# Reading an Interface, One Mutation at a Time

Target, the AgmX/PglI C-terminal domain-containing protein from Myxococcia: MTTTDRRAPVAMRLLAAWIWTAGVCGCGPATPPPEPPPPEPEEPAPPPISPACRAAAEQPPPSDVIDLRSTGPSAVAGRSRQVVREALEARKPRFRYCRDAAIREGADPSAGIALRFTIVPSGEVCEAEVLSNPSGSDTFAACVLAVLRGLAFGENARVGESDYRPAVRVIYAFQDTGVD

Starting binder, a 93-residue minibinder: MKITAAPEKKSDGSYFLLVIIEADGRLYILNQALNGKEITEKEKENLLKRLKQYLSEEKAEKAFKVLVKIIEEVLSKGPEEFWKNDKIFKVEV

## The target surface

No laboratory test stands behind this handout: the structures and the effects on binding are all computed.

The target site mixes three kinds of surface. Target strands supply a greasy patch (Val65, Ile113, Ala114, Leu131, Ile171, Ala173) and two positive charges, Arg116 and Arg169. Loops add prolines (Pro60 to Pro62, Pro134), with Arg69 nearby. The starting binder is modelled with its strands 1 to 3 across this surface and the end of helix 3 by the prolines. Each candidate below changes the best design so far, called the parent. Try answering each question before reading on.

## Strand 1 and the Pro134 edge

Verdict on p.Ala6Gly?

Prediction: Detrimental, and by a wide margin; the parent stays. Binder Ala6, in strand 1, only grazes target Arg116, and with Gly6 the model finds no placement it trusts. So slight a contact cannot explain so large a drop. Glycine's extra backbone flexibility may unsettle the strand, though that is an inference.

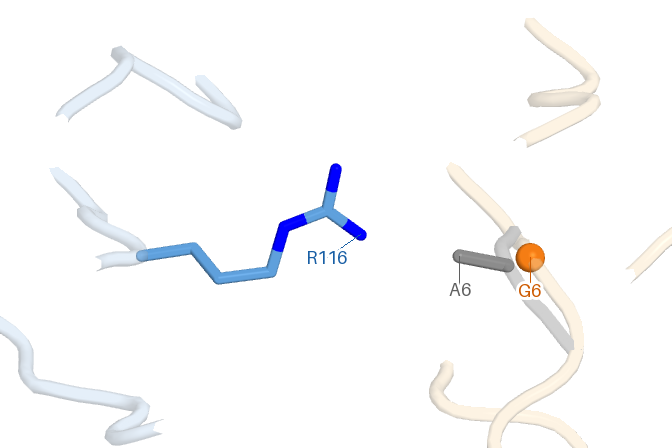
Close-up of p.Ala6Gly with target Arg116; old side chain gray, new one orange, target blue. The close-ups each come from a single predicted structure, whose polar contacts are dashed; some don't hold up in repeat predictions, and the text doesn't count them.

Would you expect p.Glu22Arg, p.Leu27Ala and p.Lys84Gln together to help this binder engage the target?

Prediction: No, they should hinder it severely, so the parent is kept. In the parent, Glu22 (strand 2) rests on target Pro134, while Leu27 (strand 3) covers target Ala111, Gly112, Ile113 and Pro134, and its backbone hydrogen-bonds to Gln175. Lys84 (helix 3) just reaches Pro61. The variant has no reliable pose. Shrinking Leu27 to alanine probably uncovers greasy surface, but the three mutations cannot be separated.

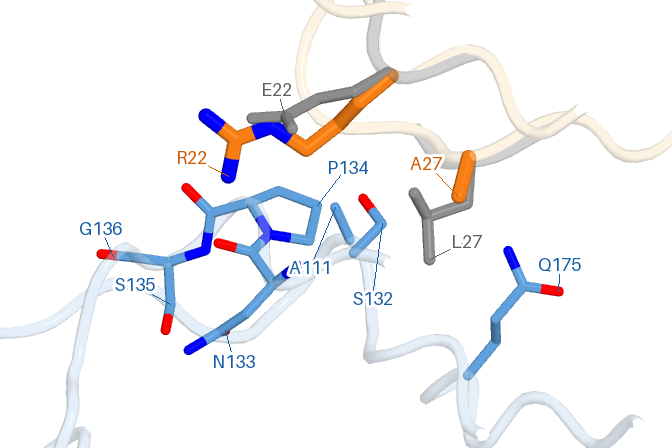
Close-up of p.Leu27Ala and p.Glu22Arg, laid onto the parent's pose, with target Ala111, Ser132 to Gly136 and Gln175.

## The arginine pair and the Ala111 edge

Does the binder bind the target better with p.Asp86Thr and p.Ile88Val?

Prediction: No, worse, though not drastically; the parent stays. Binder Asp86, in a loop, forms salt bridges with target Arg116 and Arg169 and sits against Pro61, despite lying near the like-charged Glu129. Thr86 keeps only faint contacts, and Asn31 also loses its hydrogen bond to target Asp67. Residue 88 touches the target lightly before and after. Losing the negative charge beside two arginines is the likelier cost.

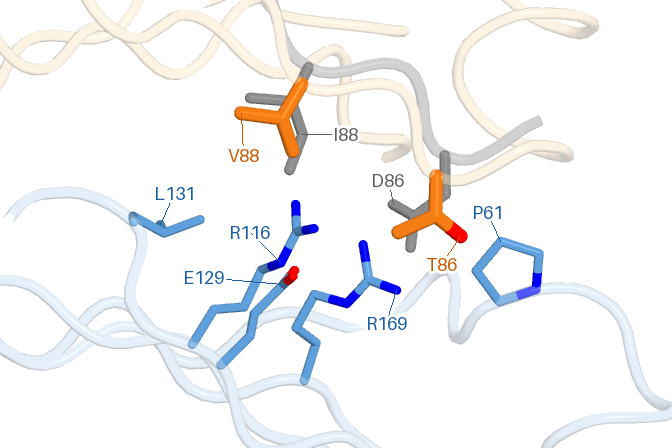
Close-up of p.Asp86Thr and p.Ile88Val with target Pro61, Arg116, Glu129, Leu131 and Arg169.

Verdict on p.Arg26Val?

Prediction: Detrimental, heavily so, and the parent is retained. Arg26, in strand 3, makes only slight contact with target Ala111, and the model cannot place the Val26 version with confidence. The mutation stands alone, so the loss belongs to it, but the contacts do not show why.

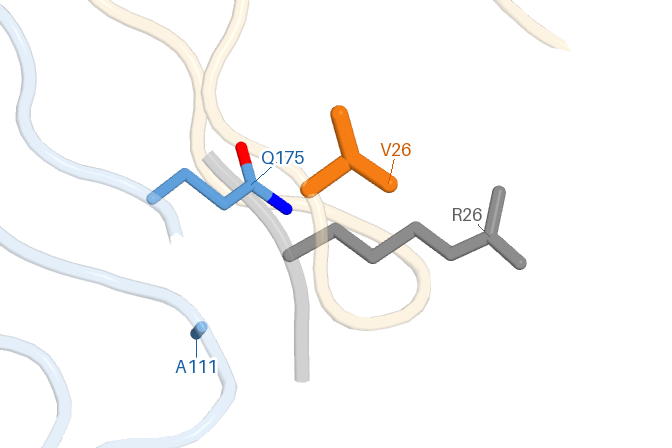
Close-up of p.Arg26Val with target Ala111 and Gln175.

Would you expect p.Glu8Leu, p.Leu30Phe and p.Trp83Phe to help this binder engage the target?

Prediction: No, engagement should suffer badly; the parent remains. Glu8 (strand 1) is salt-bridged to target Arg116 and Arg169, and Trp83 (helix 3) lies against Pro61 and Ser63. Leu30 (strand 3) has no lasting target contact. No dependable pose emerges. Leu8 gives up a charge and Phe83 offers a smaller aromatic surface, so either might contribute; the set does not say which.

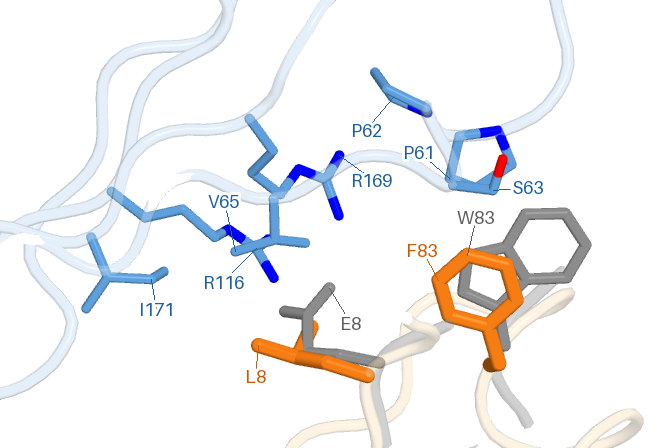
Close-up of p.Trp83Phe and p.Glu8Leu with target Pro61 to Ser63, Val65, Arg116, Arg169 and Ile171.

Does the binder bind the target better with p.Glu8Phe, p.Leu27Ile and p.Asp86Tyr?

Prediction: No, far worse, and the parent carries on. Glu8 and Asp86 both pair with target Arg116 and Arg169, and this candidate removes both acids at once. It also reshapes Leu27, which covers Ala111 to Ile113 and Pro134. The modelled complex has no trustworthy arrangement. Leaving the two arginines without either acidic partner is a plausible cause, but Ile27 is not ruled out.

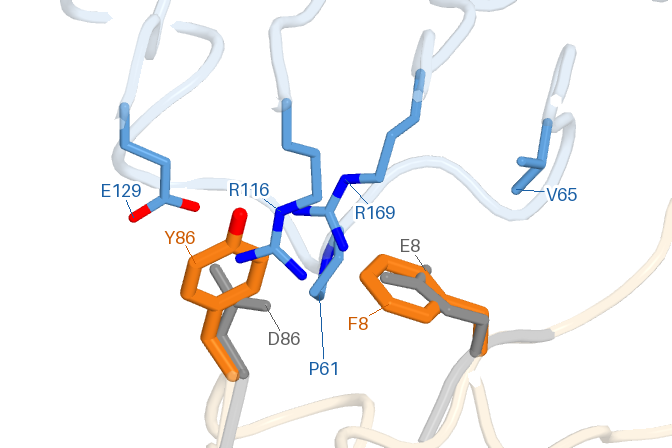
Close-up of p.Asp86Tyr and p.Glu8Phe, laid onto the parent's pose, with target Pro61, Val65, Arg116, Glu129 and Arg169.

## The strand 2 face and the proline loop

Verdict on p.Ile20His with p.Lys90Trp?

Prediction: Detrimental, by a large margin; the parent is unchanged. Ile20, in strand 2, nestles against target Ala114 and Leu131, while Lys90, in strand 4, skims Val130 and Leu131. The pose is lost. Histidine is more polar than isoleucine and probably suits that greasy spot less well, though bulky Trp90 may share the blame.

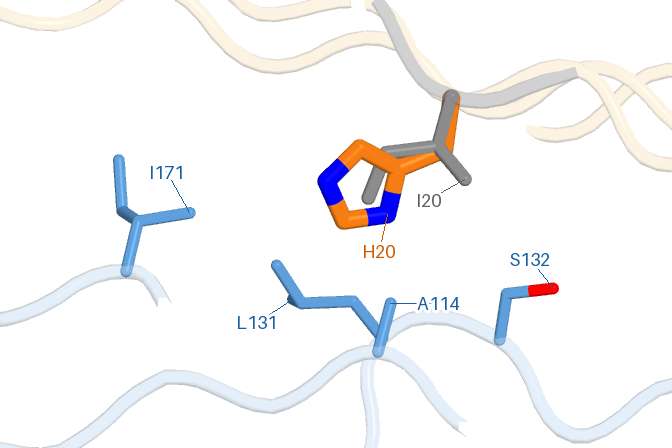
Close-up of p.Ile20His, laid onto the parent's pose, with target Ala114, Leu131, Ser132 and Ile171.

Would you expect p.Leu30Phe and p.Lys84Arg to help this binder engage the target?

Prediction: Yes, they should help, and this candidate becomes the parent. The contacts do not explain the gain. Arg84 lightly touches target Pro60 and Pro61, where Lys84 reached only Pro61, and Phe30, like Leu30, has no steady target contact. Two hydrogen bonds even disappear from the model: Leu27 backbone to Gln175, and Asn31 to Asp67. Credit stays with the pair.

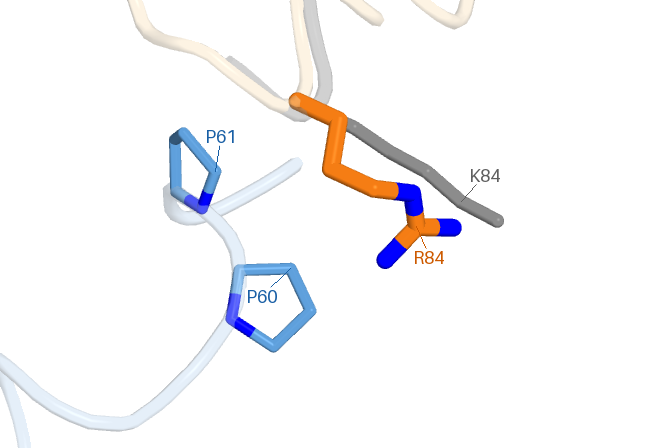
Close-up of p.Lys84Arg with target Pro60 and Pro61.

## Strand 3 beside Arg69

Does the binder bind the target better with p.Ile29Met?

Prediction: Yes, better, and it is carried forward. Ile29 lies against target Arg69. Met29 keeps that contact, reaches Ala114 as well, and its backbone hydrogen-bonds to Arg69; Asn31 gains a hydrogen bond to Arg69 too. As the only mutation, it earns the credit. The longer, flexible side chain probably covers more of the surface.

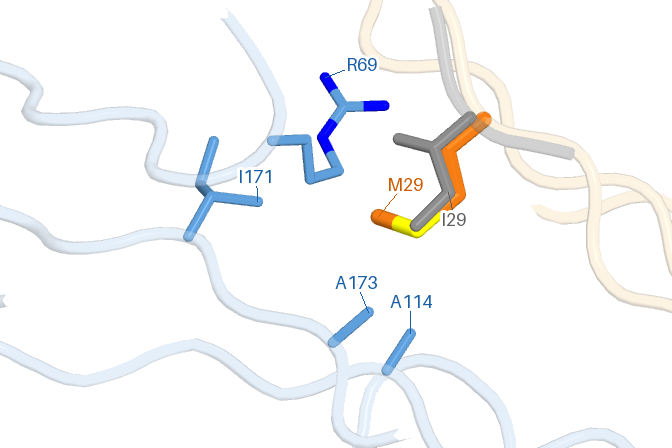
Close-up of p.Ile29Met with target Arg69, Ala114, Ile171 and Ala173.

## The arginine pair revisited

Verdict on p.Glu8Phe, p.Asp86Glu and p.Ile88Val?

Prediction: Beneficial, and the trio joins the parent. Phe8 exchanges the salt bridges of Glu8 for packing on target Val65, Arg116, Arg169 and Ile171. Glu86 retains the salt bridges to both arginines and the contact with Pro61, though it now sits near like-charged Glu127. Val88 still touches only lightly. Phe16 now meets Ile171, and Arg84 settles on Pro60. One acid may be enough for the arginines, freeing position 8 for an aromatic ring, but no single mutation is isolated.

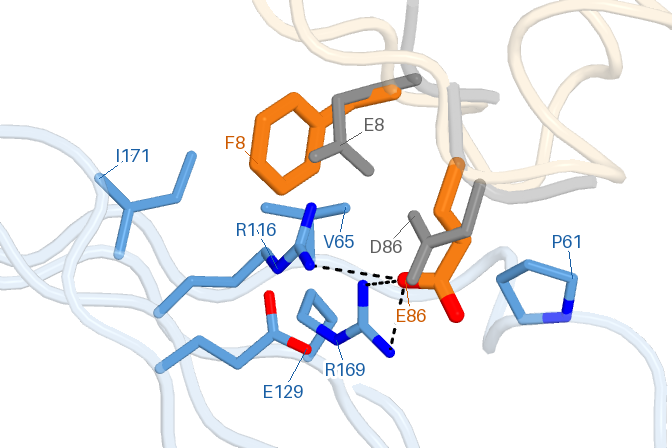
Close-up of p.Asp86Glu and p.Glu8Phe with target Pro61, Val65, Arg116, Glu129, Arg169 and Ile171.

## From Ser132 to Ser63

Would you expect p.Thr4Ala and p.Glu22Gly to help this binder engage the target?

Prediction: No, they should hinder it strongly; the parent holds. Glu22 now hydrogen-bonds to target Ser132 as well as resting on Pro134, whereas Thr4 (strand 1) hardly meets Leu131. With both changed, confidence in the pose collapses. Glycine has no side chain to keep Glu22's contacts, a likely but unisolated cause.

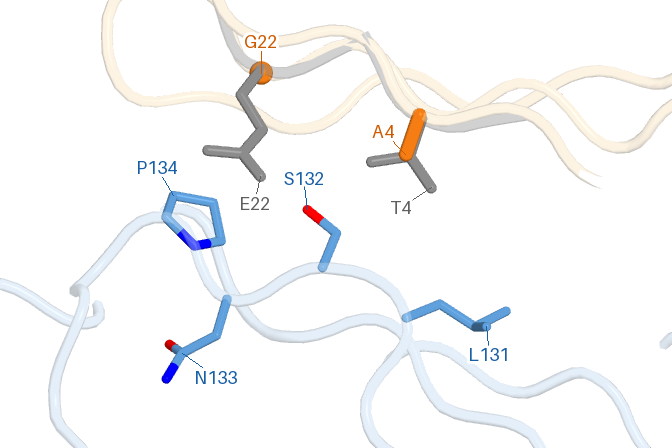
Close-up of p.Glu22Gly and p.Thr4Ala, laid onto the parent's pose, with target Leu131 to Pro134.

Does the binder bind the target better with p.Ser11Gln, p.Leu27Lys and p.Glu86Ser?

Prediction: No, much worse, so the parent is kept. Ser11, in a loop, shares a backbone-to-backbone hydrogen bond with target Ser63. Leu27 again has its hydrogen bond to Gln175 alongside its greasy contacts, and Glu86 pairs with the arginines. No credible pose survives. A charged lysine in a greasy spot and a lost acid are both reasonable suspects.

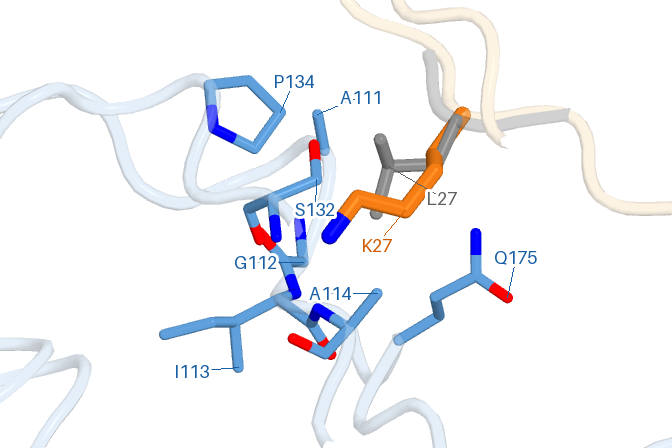
Close-up of p.Leu27Lys, laid onto the parent's pose, with target Ala111 to Ala114, Ser132, Pro134 and Gln175.

Verdict on p.Lys9Leu, p.Met29Gln and p.Arg84Trp?

Prediction: Detrimental, very much so; the parent stands. Lys9 (strand 1) lies on target Ser63, Met29 on Arg69, Ala114 and Ala173, and Arg84 on Pro60. The model no longer settles on a pose. Glutamine is more polar than methionine and probably fits the two alanines less well, but the other mutations could matter equally.

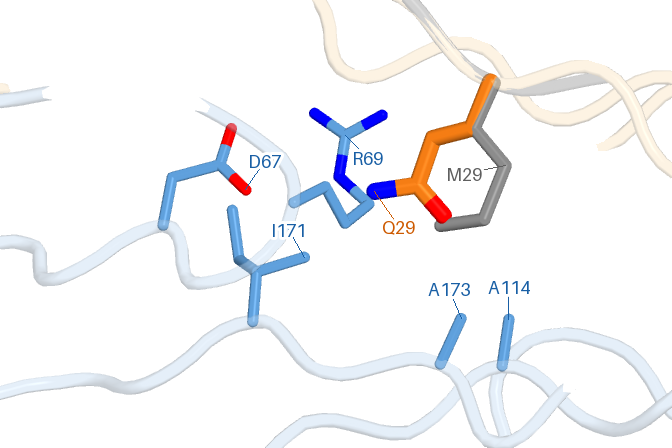
Close-up of p.Met29Gln, laid onto the parent's pose, with target Asp67, Arg69, Ala114, Ile171 and Ala173.

## Leu27 and its neighbours

Would you expect p.Ile20Ala, p.Arg26Gln and p.Leu27Glu to help this binder engage the target?

Prediction: No, they should hinder it greatly, and the parent is retained. Ile20 now packs against target Leu131 and Ser132, Leu27 covers Ala111 to Ile113 and Pro134, and Arg26 brushes Ala111. No firm pose results. Ala20 is smaller and Glu27 brings charge to a greasy area, so lost hydrophobic contact is a fair inference, shared among the three.

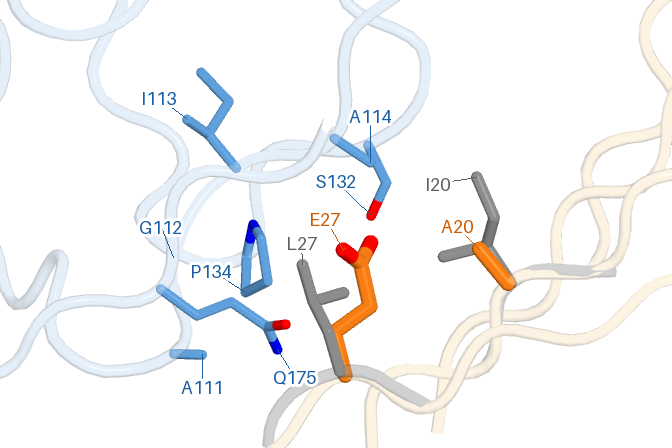
Close-up of p.Leu27Glu and p.Ile20Ala, laid onto the parent's pose, with target Ala111 to Ala114, Ser132, Pro134 and Gln175.

Does the binder bind the target better with p.Leu27Lys and p.Glu86Gln?

Prediction: No, far worse; the parent is left as it was. Leu27 loses its greasy character, and Glu86 becomes a neutral residue of similar size facing target Arg116 and Arg169. The pose is again unreliable. Misplaced charge at 27 and missing charge at 86 both fit, without showing which weighs more.

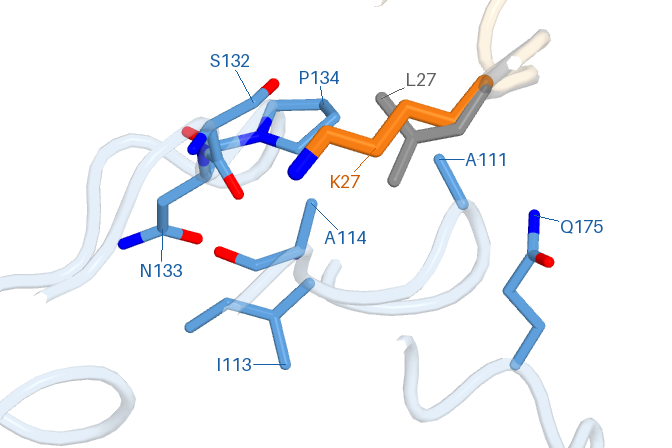
Close-up of p.Leu27Lys, laid onto the parent's pose, with target Ala111, Ile113, Ala114, Ser132 to Pro134 and Gln175.

## The finished interface

The best design is therefore the parent that emerged from p.Glu8Phe, p.Asp86Glu and p.Ile88Val, which also carries p.Ile29Met, p.Leu30Phe and p.Lys84Arg. It is predicted to be far better than the start.

Final binder: MKITAAPFKKSDGSYFLLVIIEADGRLYMFNQALNGKEITEKEKENLLKRLKQYLSEEKAEKAFKVLVKIIEEVLSKGPEEFWRNEKVFKVEV

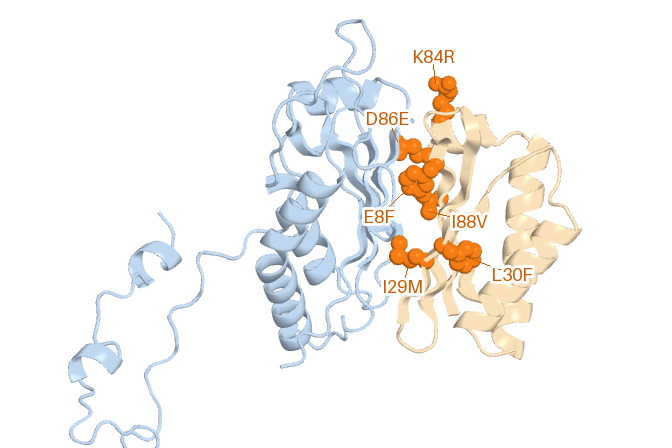
The whole final complex, target pale blue and binder pale orange, with side chains that differ from the start as orange spheres.

## What this target wants from a binder

The predictions favor a greasy strand face with an acid at its edge. At binder position 27, keep leucine against target Ala111 to Ile113 and Pro134: alanine, isoleucine, lysine and glutamate all appear in failed candidates, though never alone. At 29, methionine is the clearest gain, tested by itself. At 20, isoleucine is the safer choice, since histidine and alanine appear only in failures, again in company.

At 86, keep an acid for target Arg116 and Arg169. Aspartate and glutamate both serve, while threonine, tyrosine, serine and glutamine occur only in losing sets. Phenylalanine at 8 looks favorable alongside that acid, but it also appears in a failed set without one. Glu22, Trp83 and Arg84 are worth keeping for the Pro134 and Pro60 to Pro61 edges, with less certainty.

Avoid disturbing Ala6 and Arg26: glycine and valine there, each tried alone, are predicted to be very costly despite sparse contacts. A residue that hardly touches the target can still matter.